# Nanobody replacements at the interface with a Bradyrhizobium chemotaxis protein

Target, a chemotaxis protein from Bradyrhizobium (possibly a single domain): MMSKFFVAGTFALASMPAVIAQQQYGNAIEARAMLERVVAGIEADPGETISQINKGDPKFSDRDLYPTCAGPDGKMVANPNPARLGIVQKDSKDASGKPYGEELARAQEGVVTEVSFLSPRPGADKTPVQKTAFVTKISGYICLVGYAP

Starting binder, a nanobody (VHH): QVQLVESGGGLVQAGGSLRLSCAASERTESYWFLGWFRQAPGKEREFVAAINIGYKYIDYADSVKGRFTISRDNNKNTISLQMNSLKPEDTAVYYCAAADDGVFSRSVNAYKHWGQGTQVTVSS

Folding the sequences together gives this model.
């Protein structure tokens, strides 16, 4: 009698969580596509694009995916977290002390590269996760979109 | 809301030492940075040192490297700043600060939580 109940409960619970967790987060393809939208936006109208990023416009906010940009002066101008605005992007280090800001600063106009670092997802849980970001430079702006593999 | 309380400030002769402490009112997460800033009269608040709670990353301002040591007290919500070889230019109000988003910065903008400050005066 216990074994029938045991098998049904265990089987149902084990099959569901992994699939849902995979769909909750953005992947590399989606992150790269978001960066391409940022590139197009900055080329057309930097001020509007920055405003949309900072307001969380759906073009630039998808689950845990969001862009961030530094302006030509090297200071962050676009990030959905207002506490990050005005910080010198080049000087950024992650929780482990990795100086990923220096890697971001090497971005070249029209060339997309990858930089990896620890960063929290958006929301209340600020536990850092390992991210890889696609990074490029557009009209002097350095922009990136990170995803957690 | 975390509260930060500094202690250990005072008057000391040049070449002397002081130890500052900062107690947090509640448990902090492993990815937080806790640190020290200082403000001399008529100057802007400047970075002194910070420590990551869980990852053991430490950073110092160039002006204090080799003289100041930041540490976390074991089994306490407390960090300390041991200040040795003090100089008159170290005279300032010292503030404890916390950044709670897992990204290190020397900028005041990154620190959401601040103490009331403790005065350090170094006489010549």
């Amino acid at each position: 009698m216990m074994s029938k109940f045991f098998v049904a409960g265990t089987f149902a619970l084990a099959s569901m969580p992994a699939v849902i967790a995979q769909q909750q987060y953005g992947n590399a393809i989606e992150a790269r596509a978001m960066l391409e939208r940022v590139v197009a936006g900055i080329e057309a109208d930097p001020g509007e694009t920055i405003s949309q990023i900072n307001k969380g416009d759906p073009k630039f906010s998808d689950r845990d995916l969001y862009p961030t940009c530094a302006g030509p002066d090297g200071k962050m101008v676009a990030n959905p977290n207002p506490a990050r605005l005005g910080i010198v992007q080049k000087d950024s280090k992650d929780a482990s002390g990795k100086p990923y800001g220096e890697e971001l600063a090497r971005a070249q106009e029209g060339v997309v590269t990858e930089v990896s670092f620890l960063s929290p997802r958006p929301g209340a849980d600020k536990t850092p996760v390992q991210k890889t970001a696609f990074v490029t430079k557009i009209s002097g702006y350095i922009c990136l979109v990170g995803y957690a593999p | 809301q975390v509260q930060l309380v500094e202690s250990g400030g005072g008057l000391v002769q040049a070449g002397g030492s002081l130890r500052l402490s900062c107690a947090a009112s509640e448990r902090t997460e492993s990815y937080w940075f806790l640190g020290w800033f200082r403000q001399a009269p008529g100057k802007e608040r400047e970075f002194v040192a910070a420590i990551n709670i869980g990852y053991k990353y430490i950073d110092y301002a160039d002006s204090v490297k080799g003289r100041f040591t930041i540490s976390r007290d074991n089994n306490k919500n407390t960090i300390s700043l041991q200040m040795n070889s003090l100089k008159p230019e170290d005279t300032a109000v010292y503030y404890c600060a916390a950044a709670d988003d897992g990204v290190f910065s020397r900028s005041v903008n990154a620190y959401k939580h601040w103490g009331q400050g403790t005065q350090v005066t170094v006489s010549s």

The site consists mainly of target loops. The binder's CDR3 forms backbone hydrogen bonds with target Lys93 and Ala95 and a salt bridge with target Arg84. CDR2 lies along target residues 93 to 97, while CDR1 meets target Ala95 and residues 126 to 128.

All structures and outcomes are computed predictions, and none is confirmed by experiment. Numbering is sequential along each chain, with no antibody scheme, and residues belong to the binder unless assigned to the target. Each candidate is compared with the template, the best design up to that point.

## The CDR3 and CDR2 contact surfaces

The candidate carrying serine 105 to glycine has far weaker predicted binding than the template. Ser105 only grazes target Ile87, yet with glycine the binder cannot be placed reliably. So small a contact does not explain the loss, although glycine's flexibility may unsettle CDR3.

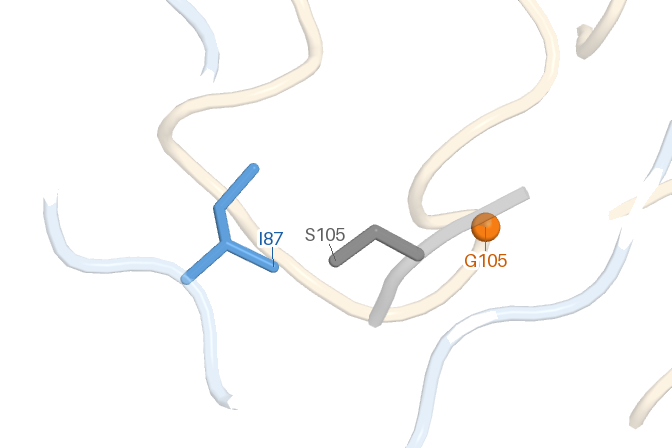
Serine 105 to glycine is overlaid on the earlier pose near target Ile87, with the old side chain gray, the new residue orange and the target blue. The close-ups each come from a single predicted structure, whose polar contacts are dashed; the text follows the consensus of the predictions, so the two can differ.

Modelling suggests that tyrosine 57 to asparagine leaves affinity lower than before. In CDR2, Tyr57 hydrogen-bonds to target Lys93 and rests against both it and target Gly97. Asn57 merely skims target Ala95, Ser96 and Gly97, so the short amide probably lacks the reach and surface of an aromatic ring.

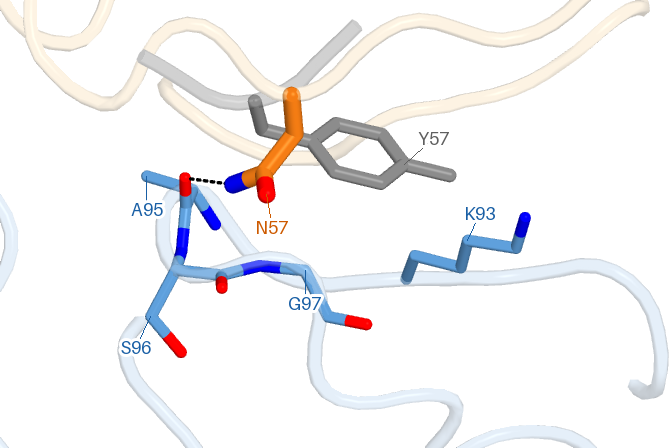
Tyrosine 57 to asparagine is shown with target Lys93, Ala95, Ser96 and Gly97.

With serine 107 to threonine, predicted binding holds steady. The added methyl group turns a marginal CDR3 contact with target Ile87 into closer packing, but brings no evident advantage, and the template keeps serine.

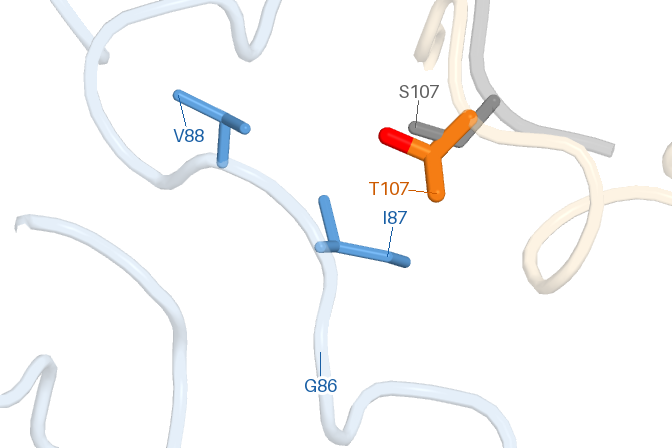
Serine 107 to threonine is shown with target Gly86, Ile87 and Val88.

Computationally, the binder carrying lysine 112 to tryptophan binds comparably to the template. At this CDR3 position the indole lies against target Ala83, which lysine hardly reaches, and Asp100 gains a salt bridge with target Lys126. Extra contacts thus need not make a better design, and the replacement is not adopted.

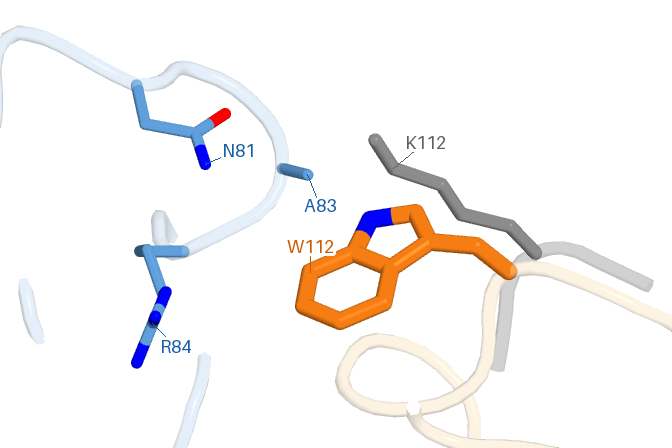
Lysine 112 to tryptophan is shown with target Asn81, Ala83 and Arg84.

For asparagine 109 to tyrosine, predicted binding suffers severely. Asn109 in CDR3 lightly borders target Ala83, Leu85, Gly86 and Ile87, whereas the tyrosine candidate has no dependable pose. A long, rigid side chain may be too large for this space.

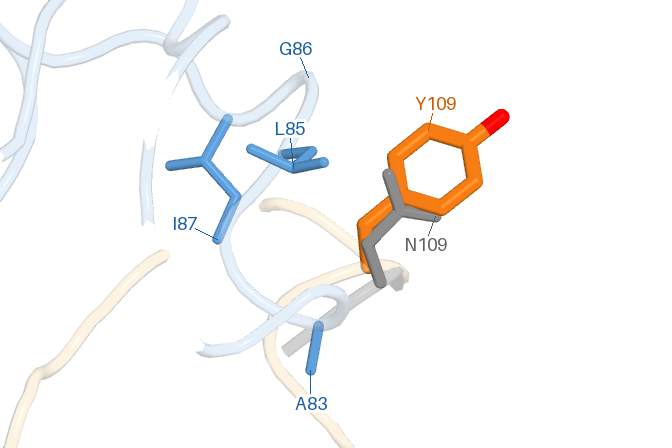
Asparagine 109 to tyrosine is shown with target Ala83, Leu85, Gly86 and Ile87.

The serine 105 to asparagine candidate has stronger predicted binding than the template. Where serine only brushes target Ile87, asparagine packs against target Ile87 and Asp91 and hydrogen-bonds to target Ser92 and the backbone of target Val88. The amide, both a donor and an acceptor, appears long enough to reach polar groups that serine misses. This candidate becomes the template.

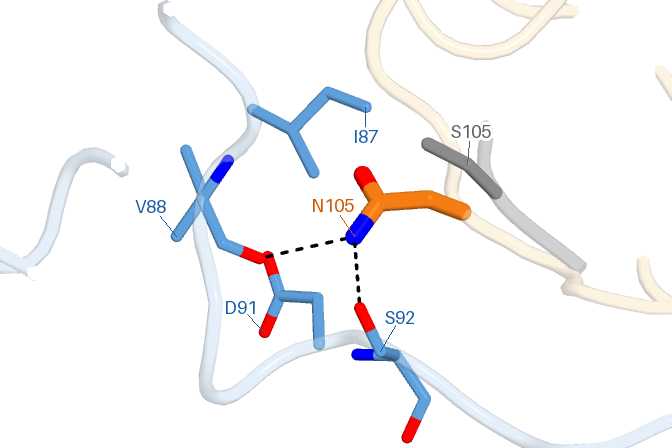
Serine 105 to asparagine is shown with target Ile87, Val88, Asp91 and Ser92.

## The backbone pairing and the interface rim

The model suggests that combining tyrosine 55 to isoleucine, glycine 102 to asparagine, phenylalanine 104 to tyrosine and alanine 110 to arginine leaves affinity far lower than before. In the template, Tyr55 covers target Ala95 and Ser96, and Ala110 just reaches target Ile87. Gly102 and Phe104 pair with the target backbone at Ala95 and Lys93, respectively. The candidate yields no reliable complex. A side chain at position 102 could disturb that pairing, but no single replacement can be blamed.

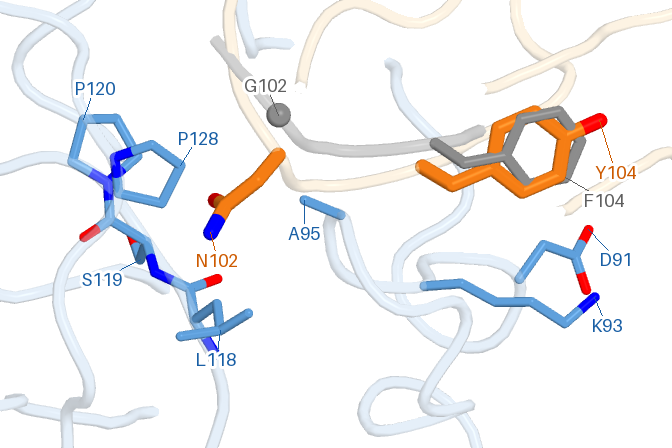
Glycine 102 to asparagine and phenylalanine 104 to tyrosine are overlaid on the earlier pose, with target residues including Lys93, Ala95 and Pro120.

With tyrosine 55 to arginine, modelled binding stays about level. Tyrosine's CDR2 contacts with target Ala95 and Ser96 disappear, and arginine finds no consistent partner, which suggests that this packing contributes little. The template retains Tyr55.

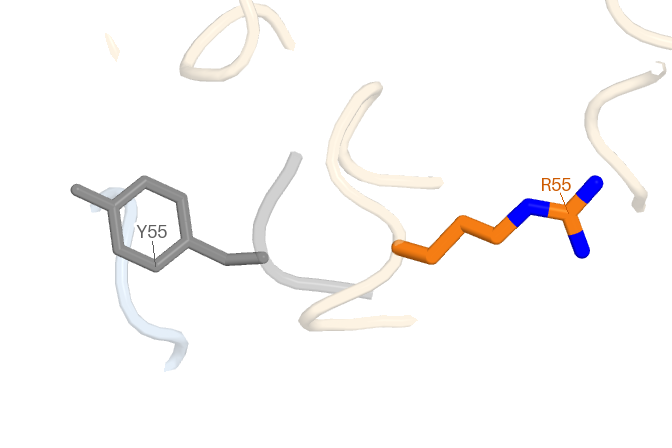
Tyrosine 55 to arginine is shown with the old binder overlaid on the new pose and no target residue close enough to draw.

The binder carrying lysine 112 to arginine is computed to bind much as the template does. Both side chains put a positive charge near target Lys126, so any repulsion presumably persists. Lys112 stays.

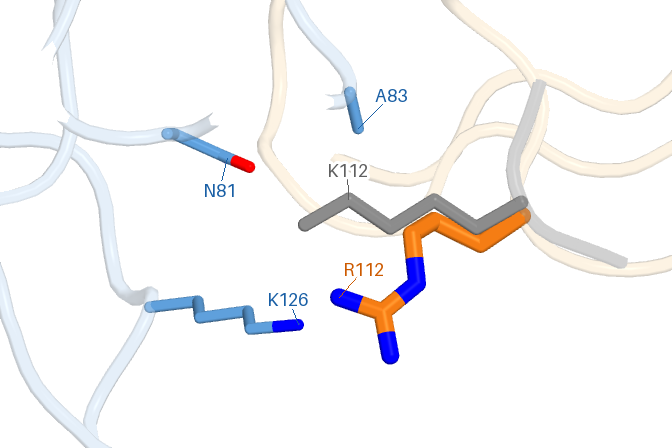
Lysine 112 to arginine is shown with target Asn81, Ala83 and Lys126.

For tyrosine 31 to threonine, aspartate 101 to asparagine, serine 107 to asparagine and lysine 112 to tyrosine together, predicted binding suffers greatly. In the template, Tyr31 lies across target Lys126, Thr127 and Pro128, and Asp101 forms the salt bridge with target Arg84. Ser107 now rests on target Ile87, and Lys112 sits near target Lys126. The candidate's placement is uncertain. Losing the ring at 31 or the charge at 101 is a plausible cause, but the effects cannot be separated.

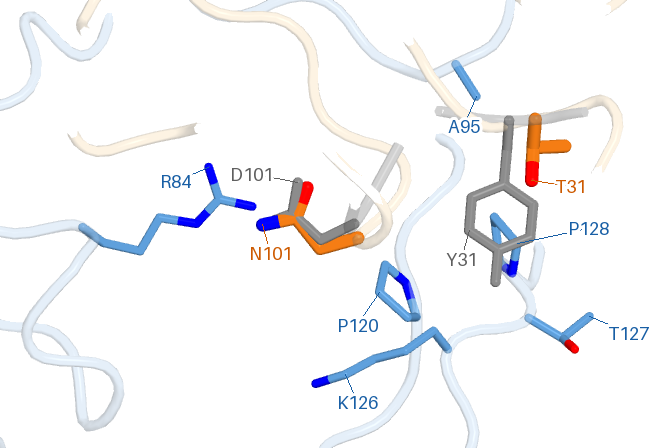
Tyrosine 31 to threonine and aspartate 101 to asparagine are shown with target residues including Arg84, Lys126, Thr127 and Pro128.

The asparagine 52 to tyrosine candidate has much weaker predicted binding than the template. In CDR2, Tyr52 presses against target Ala95, which asparagine scarcely meets, and Val103 gains contact with target Tyr100. However, Phe33 loses target Ala95 and Tyr55 loses target Ser96. The larger ring seems to make its contact by displacing its neighbours.

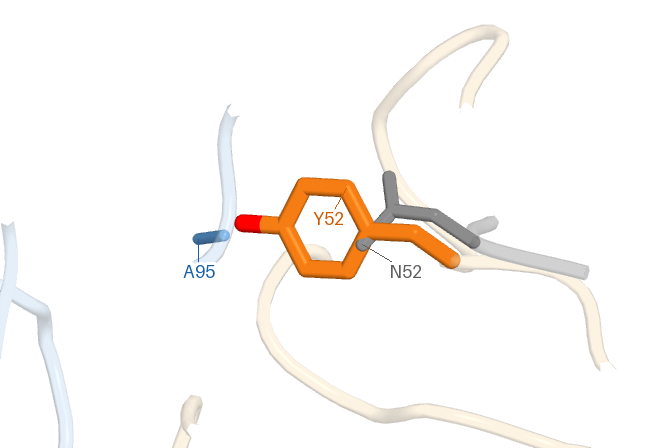
Asparagine 52 to tyrosine is shown with target Ala95.

## The centre of CDR3

Modelling indicates that valine 103 to leucine leaves affinity higher than before. Valine packs only against target Arg84, while leucine keeps that contact and extends to target Tyr100, Ser119 and Pro120. The longer hydrophobic side chain probably fills space that valine leaves open. Leu103 joins Asn105 in the template.

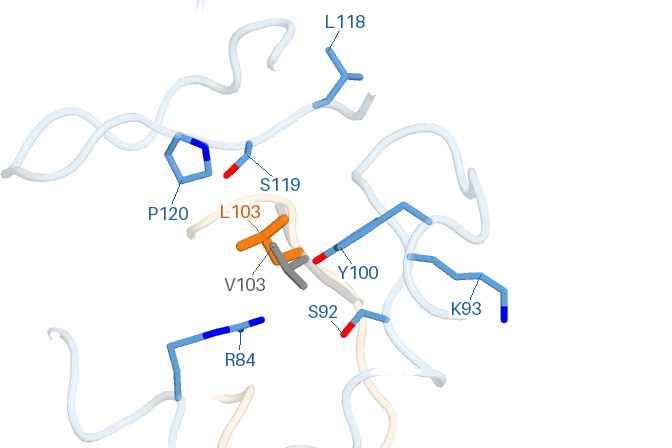
Valine 103 to leucine is shown with target residues including Arg84, Tyr100, Ser119 and Pro120.

With aspartate 100 to asparagine, predicted binding deteriorates sharply. Either residue makes only slight contact with target Lys126, and the differences lie elsewhere. Tyr57 gains target Ser96, but Phe33 loses target Asp94, Leu103 loses target Pro120, and Asn109 loses a hydrogen bond to the backbone of target Leu85. The negative charge may attract the target lysine or help hold CDR3 in shape.

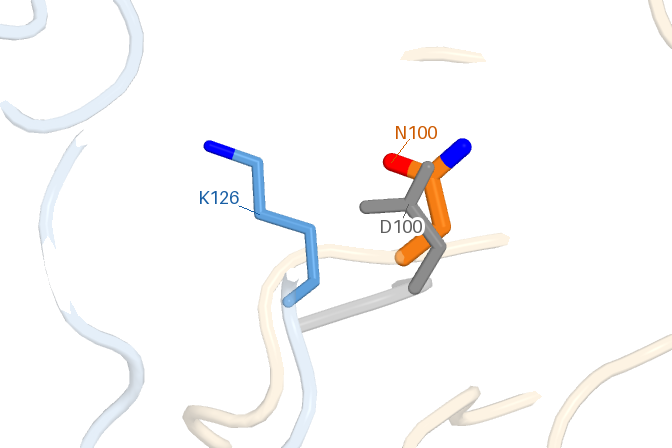
Aspartate 100 to asparagine is shown with target Lys126.

Computationally, the binder carrying phenylalanine 104 to histidine compares very unfavorably with the template. Phe104 both packs against target Lys93 and pairs with its backbone, whereas histidine gives no trustworthy pose. The smaller, more polar ring may sit poorly on the lysine's hydrocarbon chain and leave the pairing unsupported.

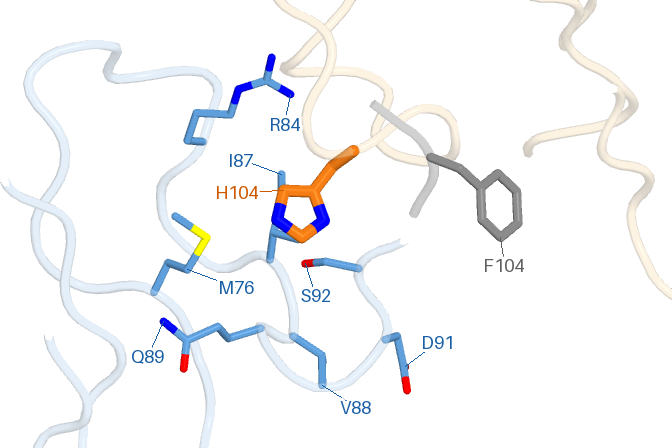
Phenylalanine 104 to histidine is shown with target residues including Arg84, Ile87, Asp91 and Ser92.

For asparagine 105 to lysine, expected binding suffers heavily. The amide that bonds to target Val88 and Ser92 is gone, and no well-defined complex emerges. Lysine is longer, is charged and cannot accept a side-chain hydrogen bond. Together with the glycine and serine results, this points to a need for a compact polar group with sufficient reach.

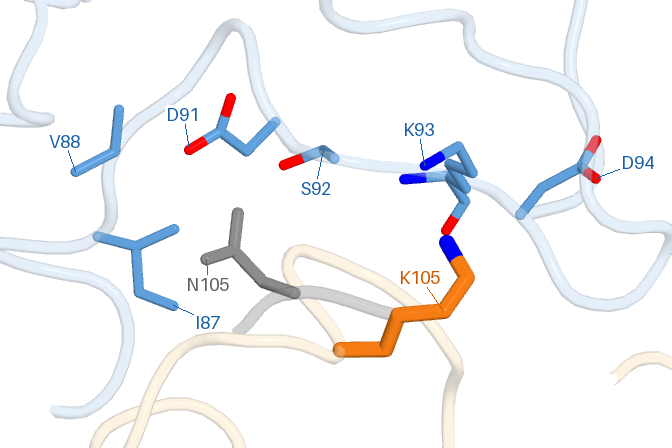
Asparagine 105 to lysine is overlaid on the earlier pose, with target residues including Ile87, Val88, Asp91 and Ser92.

## Aromatic positions and their surroundings

The candidate combining serine 30 to aspartate, tyrosine 57 to phenylalanine, phenylalanine 104 to tyrosine and asparagine 109 to histidine has stronger predicted binding than the template. Position 30 in CDR1 has no persistent target contact before or after. Phe57 gives up the hydrogen bond to target Lys93 but still lies against target Lys93 and Gly97. Tyr104 preserves both the packing and the backbone pairing with target Lys93. His109 rests on target Gly86, in place of asparagine's contacts with target Leu85 and Ile87.

Elsewhere, Lys56 gains target Ser96, while Phe33 loses target Asp94 and Tyr55 loses target Ala95 and Ser96. These contacts do not clearly explain the gain, and no replacement can be credited alone. All four enter the template. Tyr104 is evidently tolerated here, so it is unlikely to be the sole cause of the loss in the earlier combination containing it.

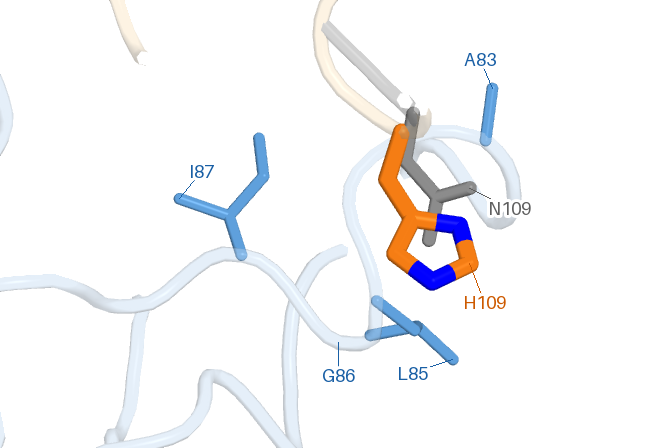
Asparagine 109 to histidine is shown with target Ala83, Leu85, Gly86 and Ile87.

The model suggests that tyrosine 31 to phenylalanine leaves affinity about where it was. Both rings lie across target Lys126, Thr127 and Pro128, so the hydroxyl appears dispensable at this CDR1 position. The template keeps Tyr31.

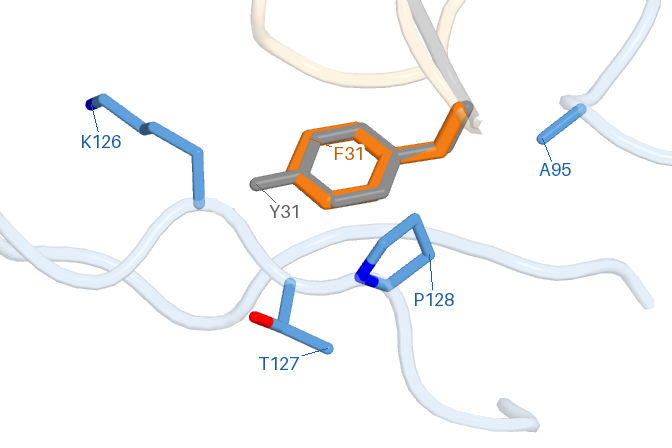
Tyrosine 31 to phenylalanine is shown with target Ala95, Lys126, Thr127 and Pro128.

## The whole interface

The best design overall has this sequence: QVQLVESGGGLVQAGGSLRLSCAASERTEDYWFLGWFRQAPGKEREFVAAINIGYKFIDYADSVKGRFTISRDNNKNTISLQMNSLKPEDTAVYYCAAADDGLYNRSVHAYKHWGQGTQVTVSS

It carries Asp30, Phe57, Leu103, Tyr104, Asn105 and His109. Its interface is modelled with confidence, and its predicted binding is far stronger than that of the starting binder.

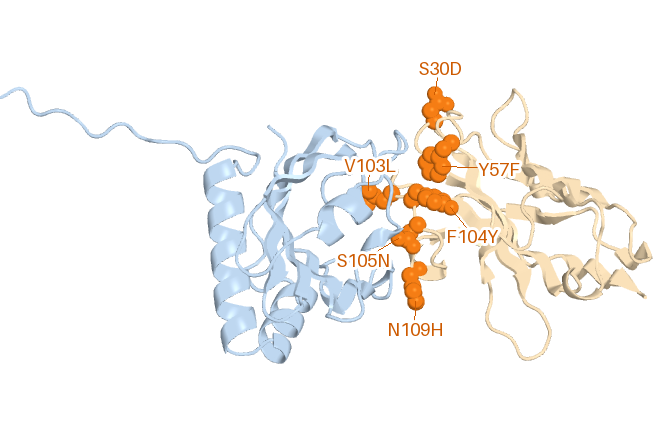
The final complex shows the target in pale blue and the binder in pale orange, with side chains that differ from the start as orange spheres.

The predictions favor an interface built on CDR3, with Gly102 and residue 104 pairing with the target backbone and Asp101 facing target Arg84. Two individually supported choices strengthen this core: a hydrophobic leucine at 103 that reaches target Tyr100 and Pro120, and an asparagine at 105 that hydrogen-bonds to target Val88 and Ser92. The predictions also favor aspartate at binder position 100, and phenylalanine or tyrosine at 57 and 104 against target Lys93. Either ring serves at 31, while positions 55, 107 and 112 tolerate the single replacements tried without benefit.

The changes to avoid, on these predictions, are glycine or lysine at 105, histidine at 104, asparagine at 57 or 100, and a bulky tyrosine at 52 or 109.